Client: The target is a bacterial GNAT superfamily N-acetyltransferase, possibly just one domain of it: MWFVNVAWDGGTHAFLLDTCVDPGRQGEGIGAALVRRATDVTREAGCTWLHVDFEPHLERFYARCGFSPTPAGLLRL

The starting binder is a nanobody: QVQLVESGGGLVQAEGSLRLSCLVSGDALGVILLGWYRQAPGKQREFVARIFSGGGTNYADSVRGRFTISKDNSKKTLYLQMGSLQPEDTAVYYCRLVSLNDYWGQGTQVTVSS

Here is the predicted structure of the unmutated complex.
């Protein structure tokens, strides 16, 4: 099942949140298409950056979607 | 098989208020955002407001402070609360749902008289 939650920071950044993309055989094309749509519509909205964080096994999937790795941090509250 | 049906349009006096509704029927795969657009006679369709699926709202400068977009996921309904209406807001208002595909409603007429 694919969920794509897009959040906006009020400025030029958008975030893929709680995105559930399963790159299994049947879903891989649909997931990429959803990310591509999110990219297009956030650009149309005036955003210059789209952020995602993901489990390590999805690294190749997001790289194919055009995301570049960058250091990030998570702090448990 | 996703359908969007707008309602709530009508004739209103300047400085008045209206609330538009957009009912979403059917199942869209991965909704990214929903929005309102409008088209006045002789003009191109223009952006009014959008709400992102994960949060955040964005408004055209011409309506900022006067219009509020919101949604109710349990009712599958998008709203546009329009206040301080002016004759320049007269247009057909369209609901948009963005997922893998773009879906548009048929439009609802808003007419603001002076």
């Amino acid at each position: 099942m694919w969920f794509v939650n897009v959040a906006w920071d009020g400025g030029t950044h958008a975030f893929l949140l709680d995105t559930c993309v399963d790159p299994g055989r049947q879903g891989e094309g649909i997931g990429a298409a959803l990310v591509r749509r999110a990219t297009d519509v956030t650009r149309e909205a005036g955003c210059t950056w789209l952020h995602v964080d993901f489990e390590p096994h999805l690294e190749r999937f997001y790289a194919r979607c055009g995301f570049s790795p960058t250091p990030a941090g998570l702090l448990r509250l | 098989q996703v359908q969007l049906v707008e309602s709530g349009g009508g004739l209103v006096q300047a400085e008045g208020s209206l609330r538009l509704s957009c009912l979403v029927s059917g199942d869209a795969l991965g909704v990214i955002l929903l929005g309102w657009y409008r088209q006045a006679p002789g003009k191109q369709r223009e952006f009014v407001a959008r709400i992102f699926s994960g949060g955040g709202t964005n408004y055209a400068d011409s309506v900022r402070g006067r219009f509020t977009i919101s949604k109710d996921n349990s009712k599958k309904t998008l709203y546009l609360q329009m206040g301080s209406l002016q004759p320049e807001d007269t247009a057909v208002y369209y609901c948009r749902l963005v997922s893998l595909n773009d879906y548009w409603g048929q439009g609802t007429q808003v007419t603001v008289s002076s």

Where do they meet?

Consultant: The site combines the target's N-terminal strand region, M1 to W8, with a helical surface that includes L34, R37, V41, E44 and A45. The binder's CDR2 lies along the strand, CDR3 meets the helix, and CDR1 touches both. Numbering is sequential along each chain, with no antibody scheme, and swaps are always in the binder. All the structures and effects here are model predictions, untested by experiment.

Client: What does the first trial, L33T in CDR1, do?

Consultant: It is predicted to be harmless, with no gain either. Leucine rests against target V41, and the smaller, more polar threonine keeps that contact, so a long hydrophobic side chain seems optional here. The starting design remains the current lead.

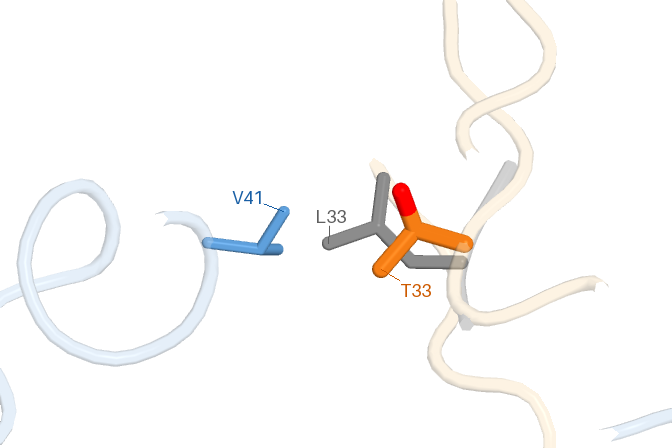
L33T beside target V41, with the old side chain in gray, the new one in orange and the target in blue. In every panel, a dashed line is a polar contact in that particular model; the text goes by what most predictions agree on, which may be fewer bonds.

Client: And S53N, in CDR2?

Consultant: The modelled interaction is essentially unchanged. Serine hydrogen-bonds to the backbone of target V4 and V6, while asparagine bonds to target N5 instead. One polar arrangement appears to stand in for the other, and the swap is not kept.

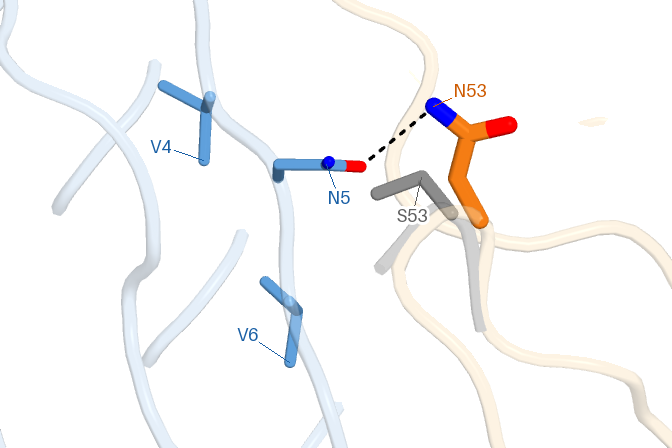
S53N with target V4, N5 and V6.

Client: What about G54D in CDR2 with N101D in CDR3?

Consultant: The predicted effect is negative. Binder G54 makes a backbone hydrogen bond with target V6, and binder N101 only grazes target R37. With both aspartates, the binder has no reliable placement. A charge beside the paired backbones could be costly, but the two swaps cannot be judged separately, and neither stays.

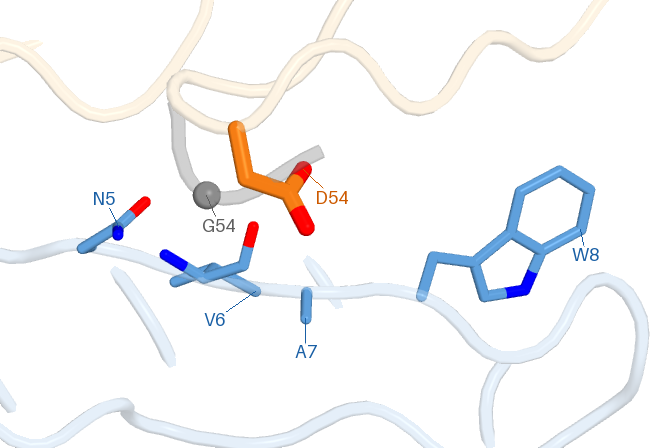
G54D with target N5, V6, A7 and W8.

Client: How does G54A/G56D fare, both in CDR2?

Consultant: The modelled interaction gets stronger, and this becomes the current lead. Alanine keeps the backbone bond to target V6 and adds contact with target A7. Where G56 hardly reached target W8, aspartate lies against it and hydrogen-bonds to its backbone. Both seem to fill room that glycine left empty, though their shares of the gain are unknown.

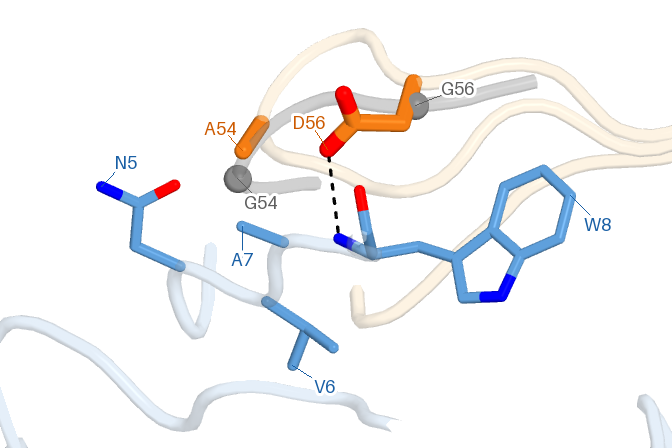
G54A/G56D with target N5, V6, A7 and W8.

Client: What happens with S99D in CDR3?

Consultant: It is predicted to be harmful, so serine stays. Either residue bonds to target R37 through its own backbone, and aspartate gains no salt bridge. Far away in CDR1, L29 loses its contact with target W2. The binder may shift slightly, but the local contacts do not explain the result.

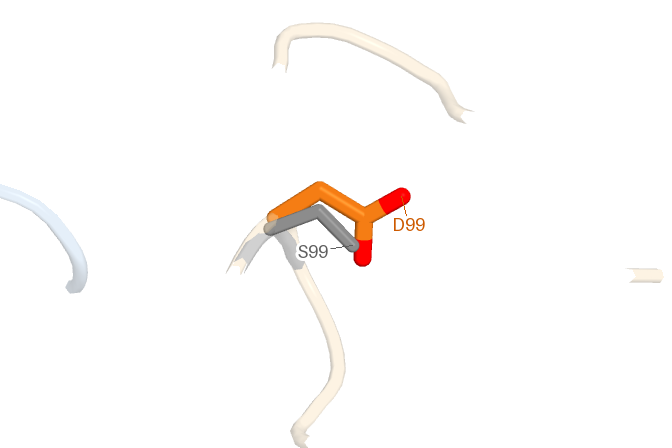
S99D, with no target residue close enough to be drawn.

Client: And G30Y, in CDR1?

Consultant: Here the predicted effect is positive. Glycine offers only a backbone hydrogen bond with target W2. Tyrosine preserves it and settles against target W2, V4, I30 and L34, so its ring probably covers a hydrophobic patch between strand and helix. Binder Y37 also gains a hydrogen bond to target E44. Y30 joins A54 and D56 in the current lead.

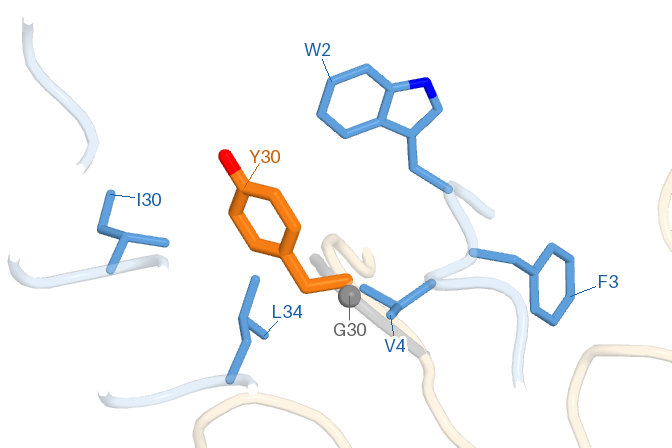
G30Y with target W2, F3, V4, I30 and L34.

Client: What comes of L29Y in CDR1 together with D102W in CDR3?

Consultant: The modelled interaction gets much weaker, and the pair is dropped. In the current lead, L29 touches target W2 and D102 forms a salt bridge with target R37. The variant has no dependable binding position. Tryptophan cannot supply that charge pairing, and either larger ring might crowd its neighbours, but the cause is unresolved.

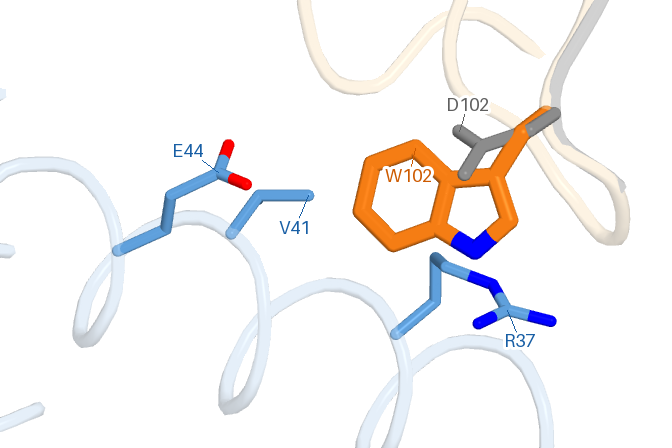
D102W with target R37, V41 and E44.

Client: And F52S/T57F, within CDR2?

Consultant: That pair is predicted to be very harmful and is not kept. Binder F52 sits against target V6 and W8, whereas T57 only brushes W8. After the swaps, the complex cannot be placed with confidence. Losing the ring at 52 plausibly strips away hydrophobic contact, although the new bulk at 57 could also be responsible.

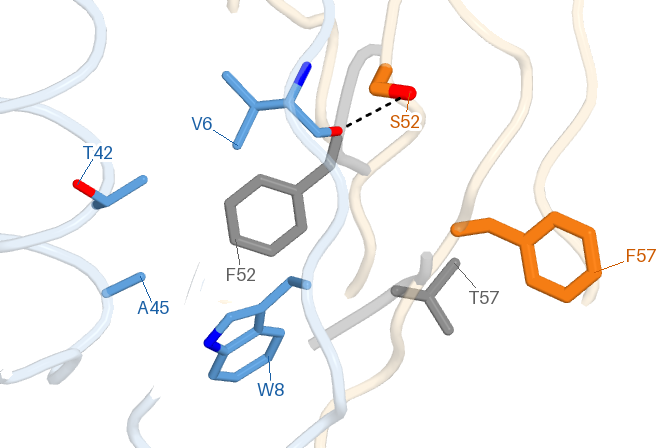
F52S/T57F with target V6, W8, T42 and A45.

Client: What does R50N/D56F do in the same loop?

Consultant: Its predicted effect is strongly negative, so the current lead stands. Binder R50 reaches target A45, and D56 both touches target W8 and bonds to its backbone. No convincing arrangement emerges for the variant. Asparagine is shorter than arginine, and a phenylalanine side chain cannot accept aspartate's hydrogen bond, so either could contribute.

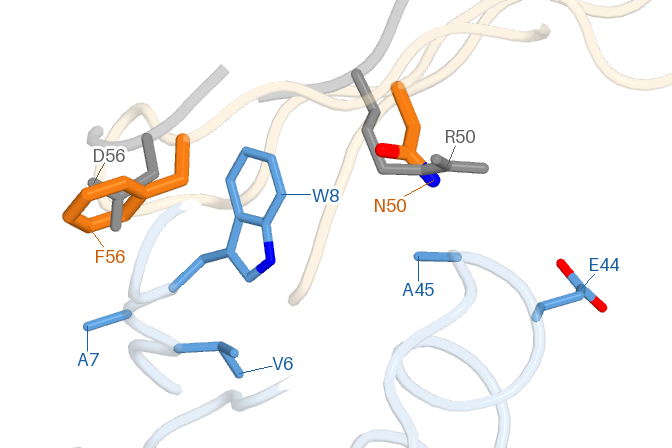
R50N/D56F with target V6, A7, W8, E44 and A45.

Client: What about D56T alone?

Consultant: The modelled interaction gets weaker, and aspartate is retained. Threonine still hydrogen-bonds to the backbone of target W8 but no longer nestles against that residue. This suggests that aspartate's fit matters as well as its hydrogen bond.

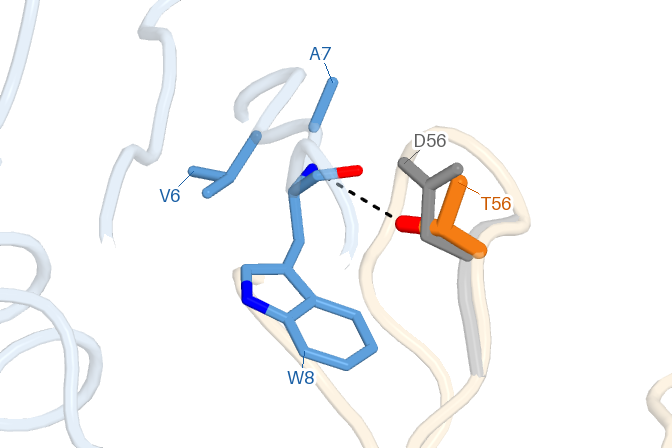
D56T with target V6, A7 and W8.

Client: And R50L alone?

Consultant: A large negative effect is predicted, so arginine stays. It contacts target A45, which leucine scarcely reaches. Length may therefore count for more than hydrophobicity here. Arginine's charge might also suit nearby target E44, but no salt bridge appears between them, and the contacts only partly explain so large a drop.

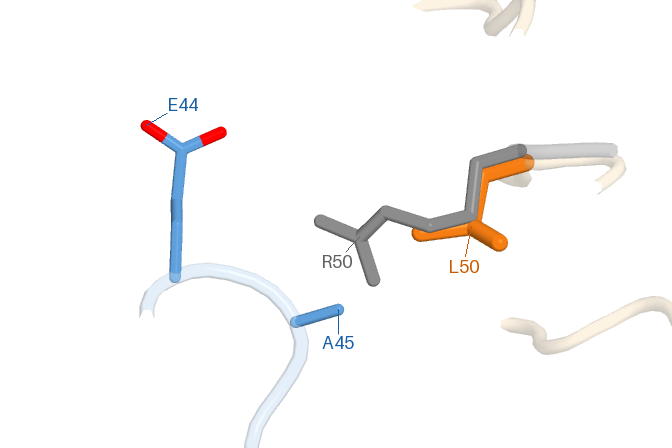
R50L with target E44 and A45.

Client: How does L100T do, in CDR3?

Consultant: It is predicted to be very harmful and is discarded. Leucine covers target A33 and L34; threonine keeps L34 and the backbone bond to target R37 but loses A33. Binder S99 also loses its bond to R37, and binder Y37 its bond to target E44. Binder V98 gains contact with R37, and binder R96 moves away from that like charge, but these do not compensate. Leucine probably seats the loop on the helix in a way the shorter, polar side chain cannot.

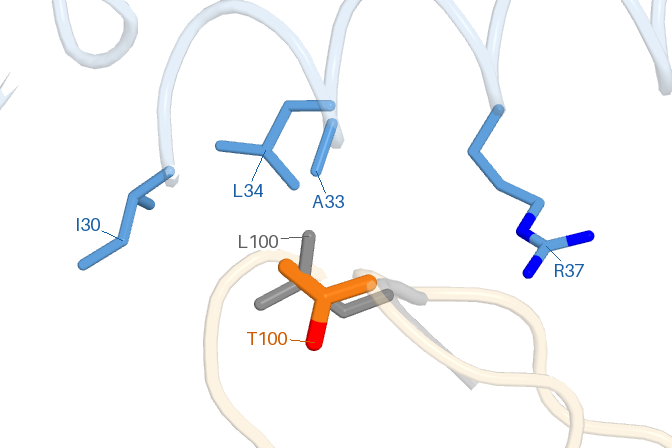
L100T with target I30, A33, L34 and R37.

Client: What about V31I in CDR1 with S53G in CDR2?

Consultant: Together they are predicted to be helpful, and both enter the current lead. Isoleucine keeps valine's contacts with target M1, W2 and F3, and its backbone bonds with W2 and V4. Glycine gives up serine's contact with target F3 and its bonds to the V4 and V6 backbone, pairing backbone to backbone with V6 instead.

Elsewhere, binder L34 now meets target F3, binder F52 meets target A45, and binder A54 meets target N5, while binder Y30 loses target I30. The loops may settle more closely along the strand, but neither swap can take the credit alone.

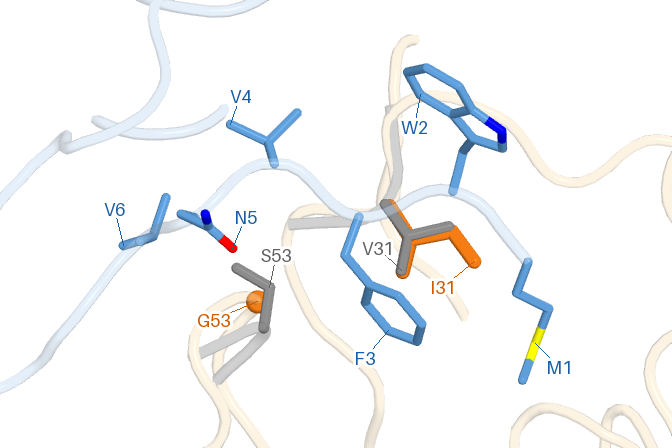
V31I/S53G with target M1, W2, F3, V4, N5 and V6.

Client: What does F52L do on its own?

Consultant: It makes the modelled interaction weaker, so phenylalanine remains. The ring spans target V6, W8 and A45, while leucine holds only W8. Being hydrophobic is apparently not enough; the broad ring seems to bridge strand and helix.

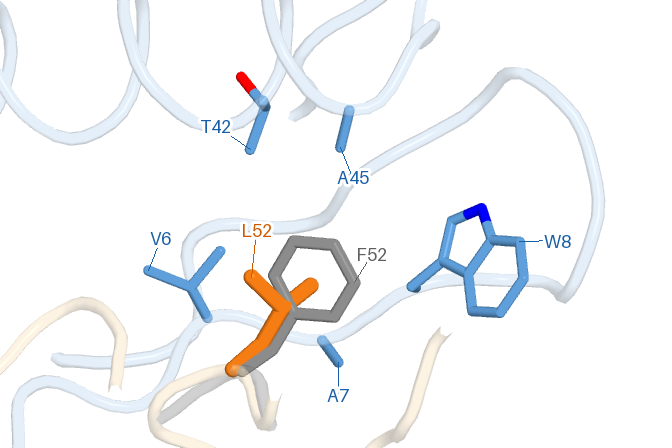
F52L with target V6, A7, W8, T42 and A45.

Client: And L33H/F52V?

Consultant: The predicted effect is strongly negative, and neither is adopted. Binder L33 normally meets target V41, and F52 meets target V6, W8 and A45, but this variant has no trustworthy placement. A loss from the small valine would fit the leucine result at 52. Still, tolerance of threonine at 33 does not clear the bulkier histidine.

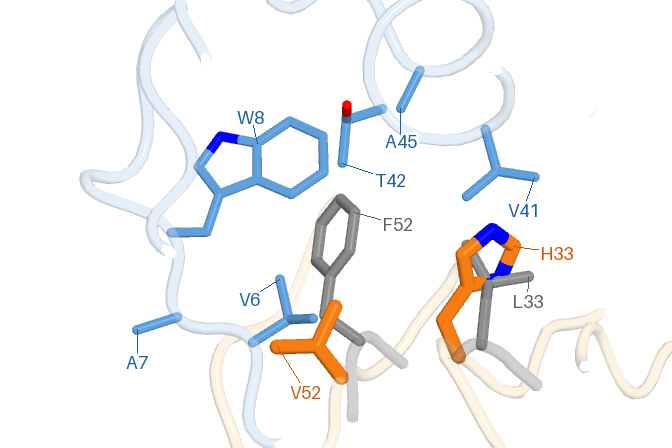
L33H/F52V with target V6, A7, W8, V41, T42 and A45.

Client: What happens with G53N/N58Y in CDR2?

Consultant: The modelled interaction becomes far weaker, and the current lead is unchanged. Binder G53 pairs with the backbone of target V6, and N58 lies against target W8. Once they are swapped, the binder's position is uncertain. Asparagine at 53 is harmless in the starting design, which casts suspicion on tyrosine crowding W8, but the loop has changed since then and may now have less room.

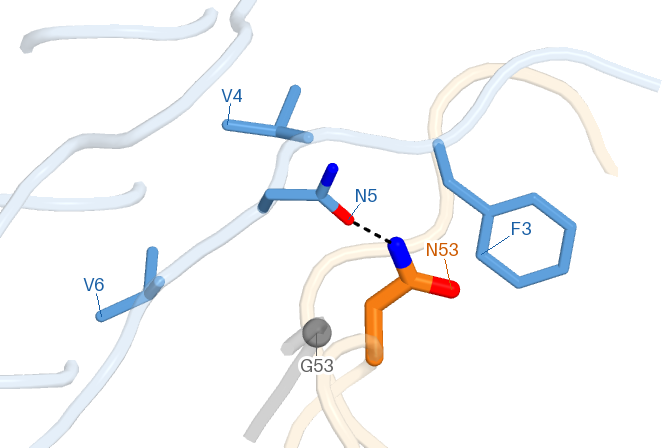
G53N with target F3, V4, N5 and V6.

Client: And R50Y/G53S?

Consultant: This is predicted to be very harmful and is not carried forward. The current lead has R50 against target A45 and G53 bonded to target V6; the variant yields no credible arrangement. Serine at 53 is present in earlier leads, and replacing R50 with leucine alone is costly, so losing arginine is the likelier cause, though it is not isolated here.

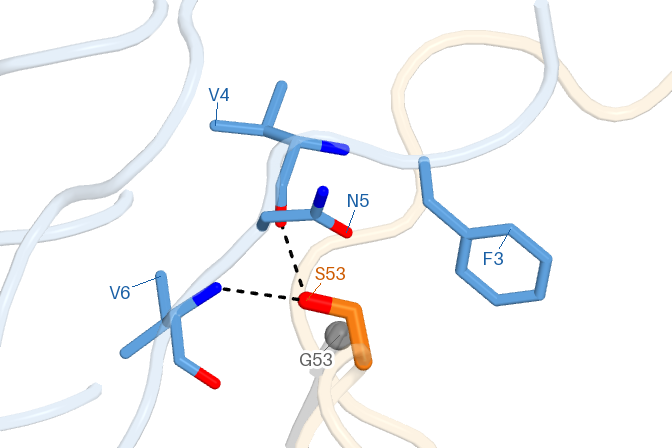
G53S with target F3, V4, N5 and V6.

Client: Which design comes out best overall?

Consultant: The one carrying G30Y/V31I/S53G/G54A/G56D: QVQLVESGGGLVQAEGSLRLSCLVSGDALYIILLGWYRQAPGKQREFVARIFGAGDTNYADSVRGRFTISKDNSKKTLYLQMGSLQPEDTAVYYCRLVSLNDYWGQGTQVTVSS

Its modelled interaction is much stronger than the starting design's, although confidence in the predicted interface is only moderate.

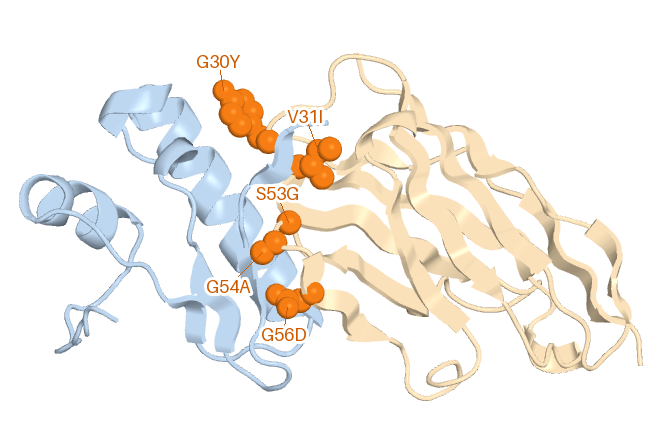
The whole final complex, with the target in pale blue, the binder in pale orange and the side chains that differ from the start as orange spheres.

Client: So what does this target want from a binder?

Consultant: The predictions favor backbone pairing along the target's N-terminal strand, through binder positions 28, 30 and 31 in CDR1 and 53 and 54 in CDR2. Around that, they favor an aromatic ring at 30 against target V4 and L34, and phenylalanine at 52 spanning target V6, W8 and A45. Aspartate at 56 suits target W8 by combining close fit with a hydrogen bond. Isoleucine at 31, glycine at 53 and alanine at 54 belong to the best design, though each is supported only as part of a pair.

On the helix, the predictions favor a long arginine at binder position 50 reaching target A45 and leucine at 100 covering target A33 and L34. Binder R96 supplies a salt bridge to target E44, though no trial tests it, and position 33 accepts leucine or threonine.

They argue against shrinking binder residues 50, 52 or 100, against threonine at 56, and against aspartate at 99. New bulky rings at 29, 33, 50, 56, 57, 58 or 102 also call for caution, though these appear only in paired swaps. The favored binder keeps its backbone close to the strand and uses side chains large enough to cover the hydrophobic surface beside it.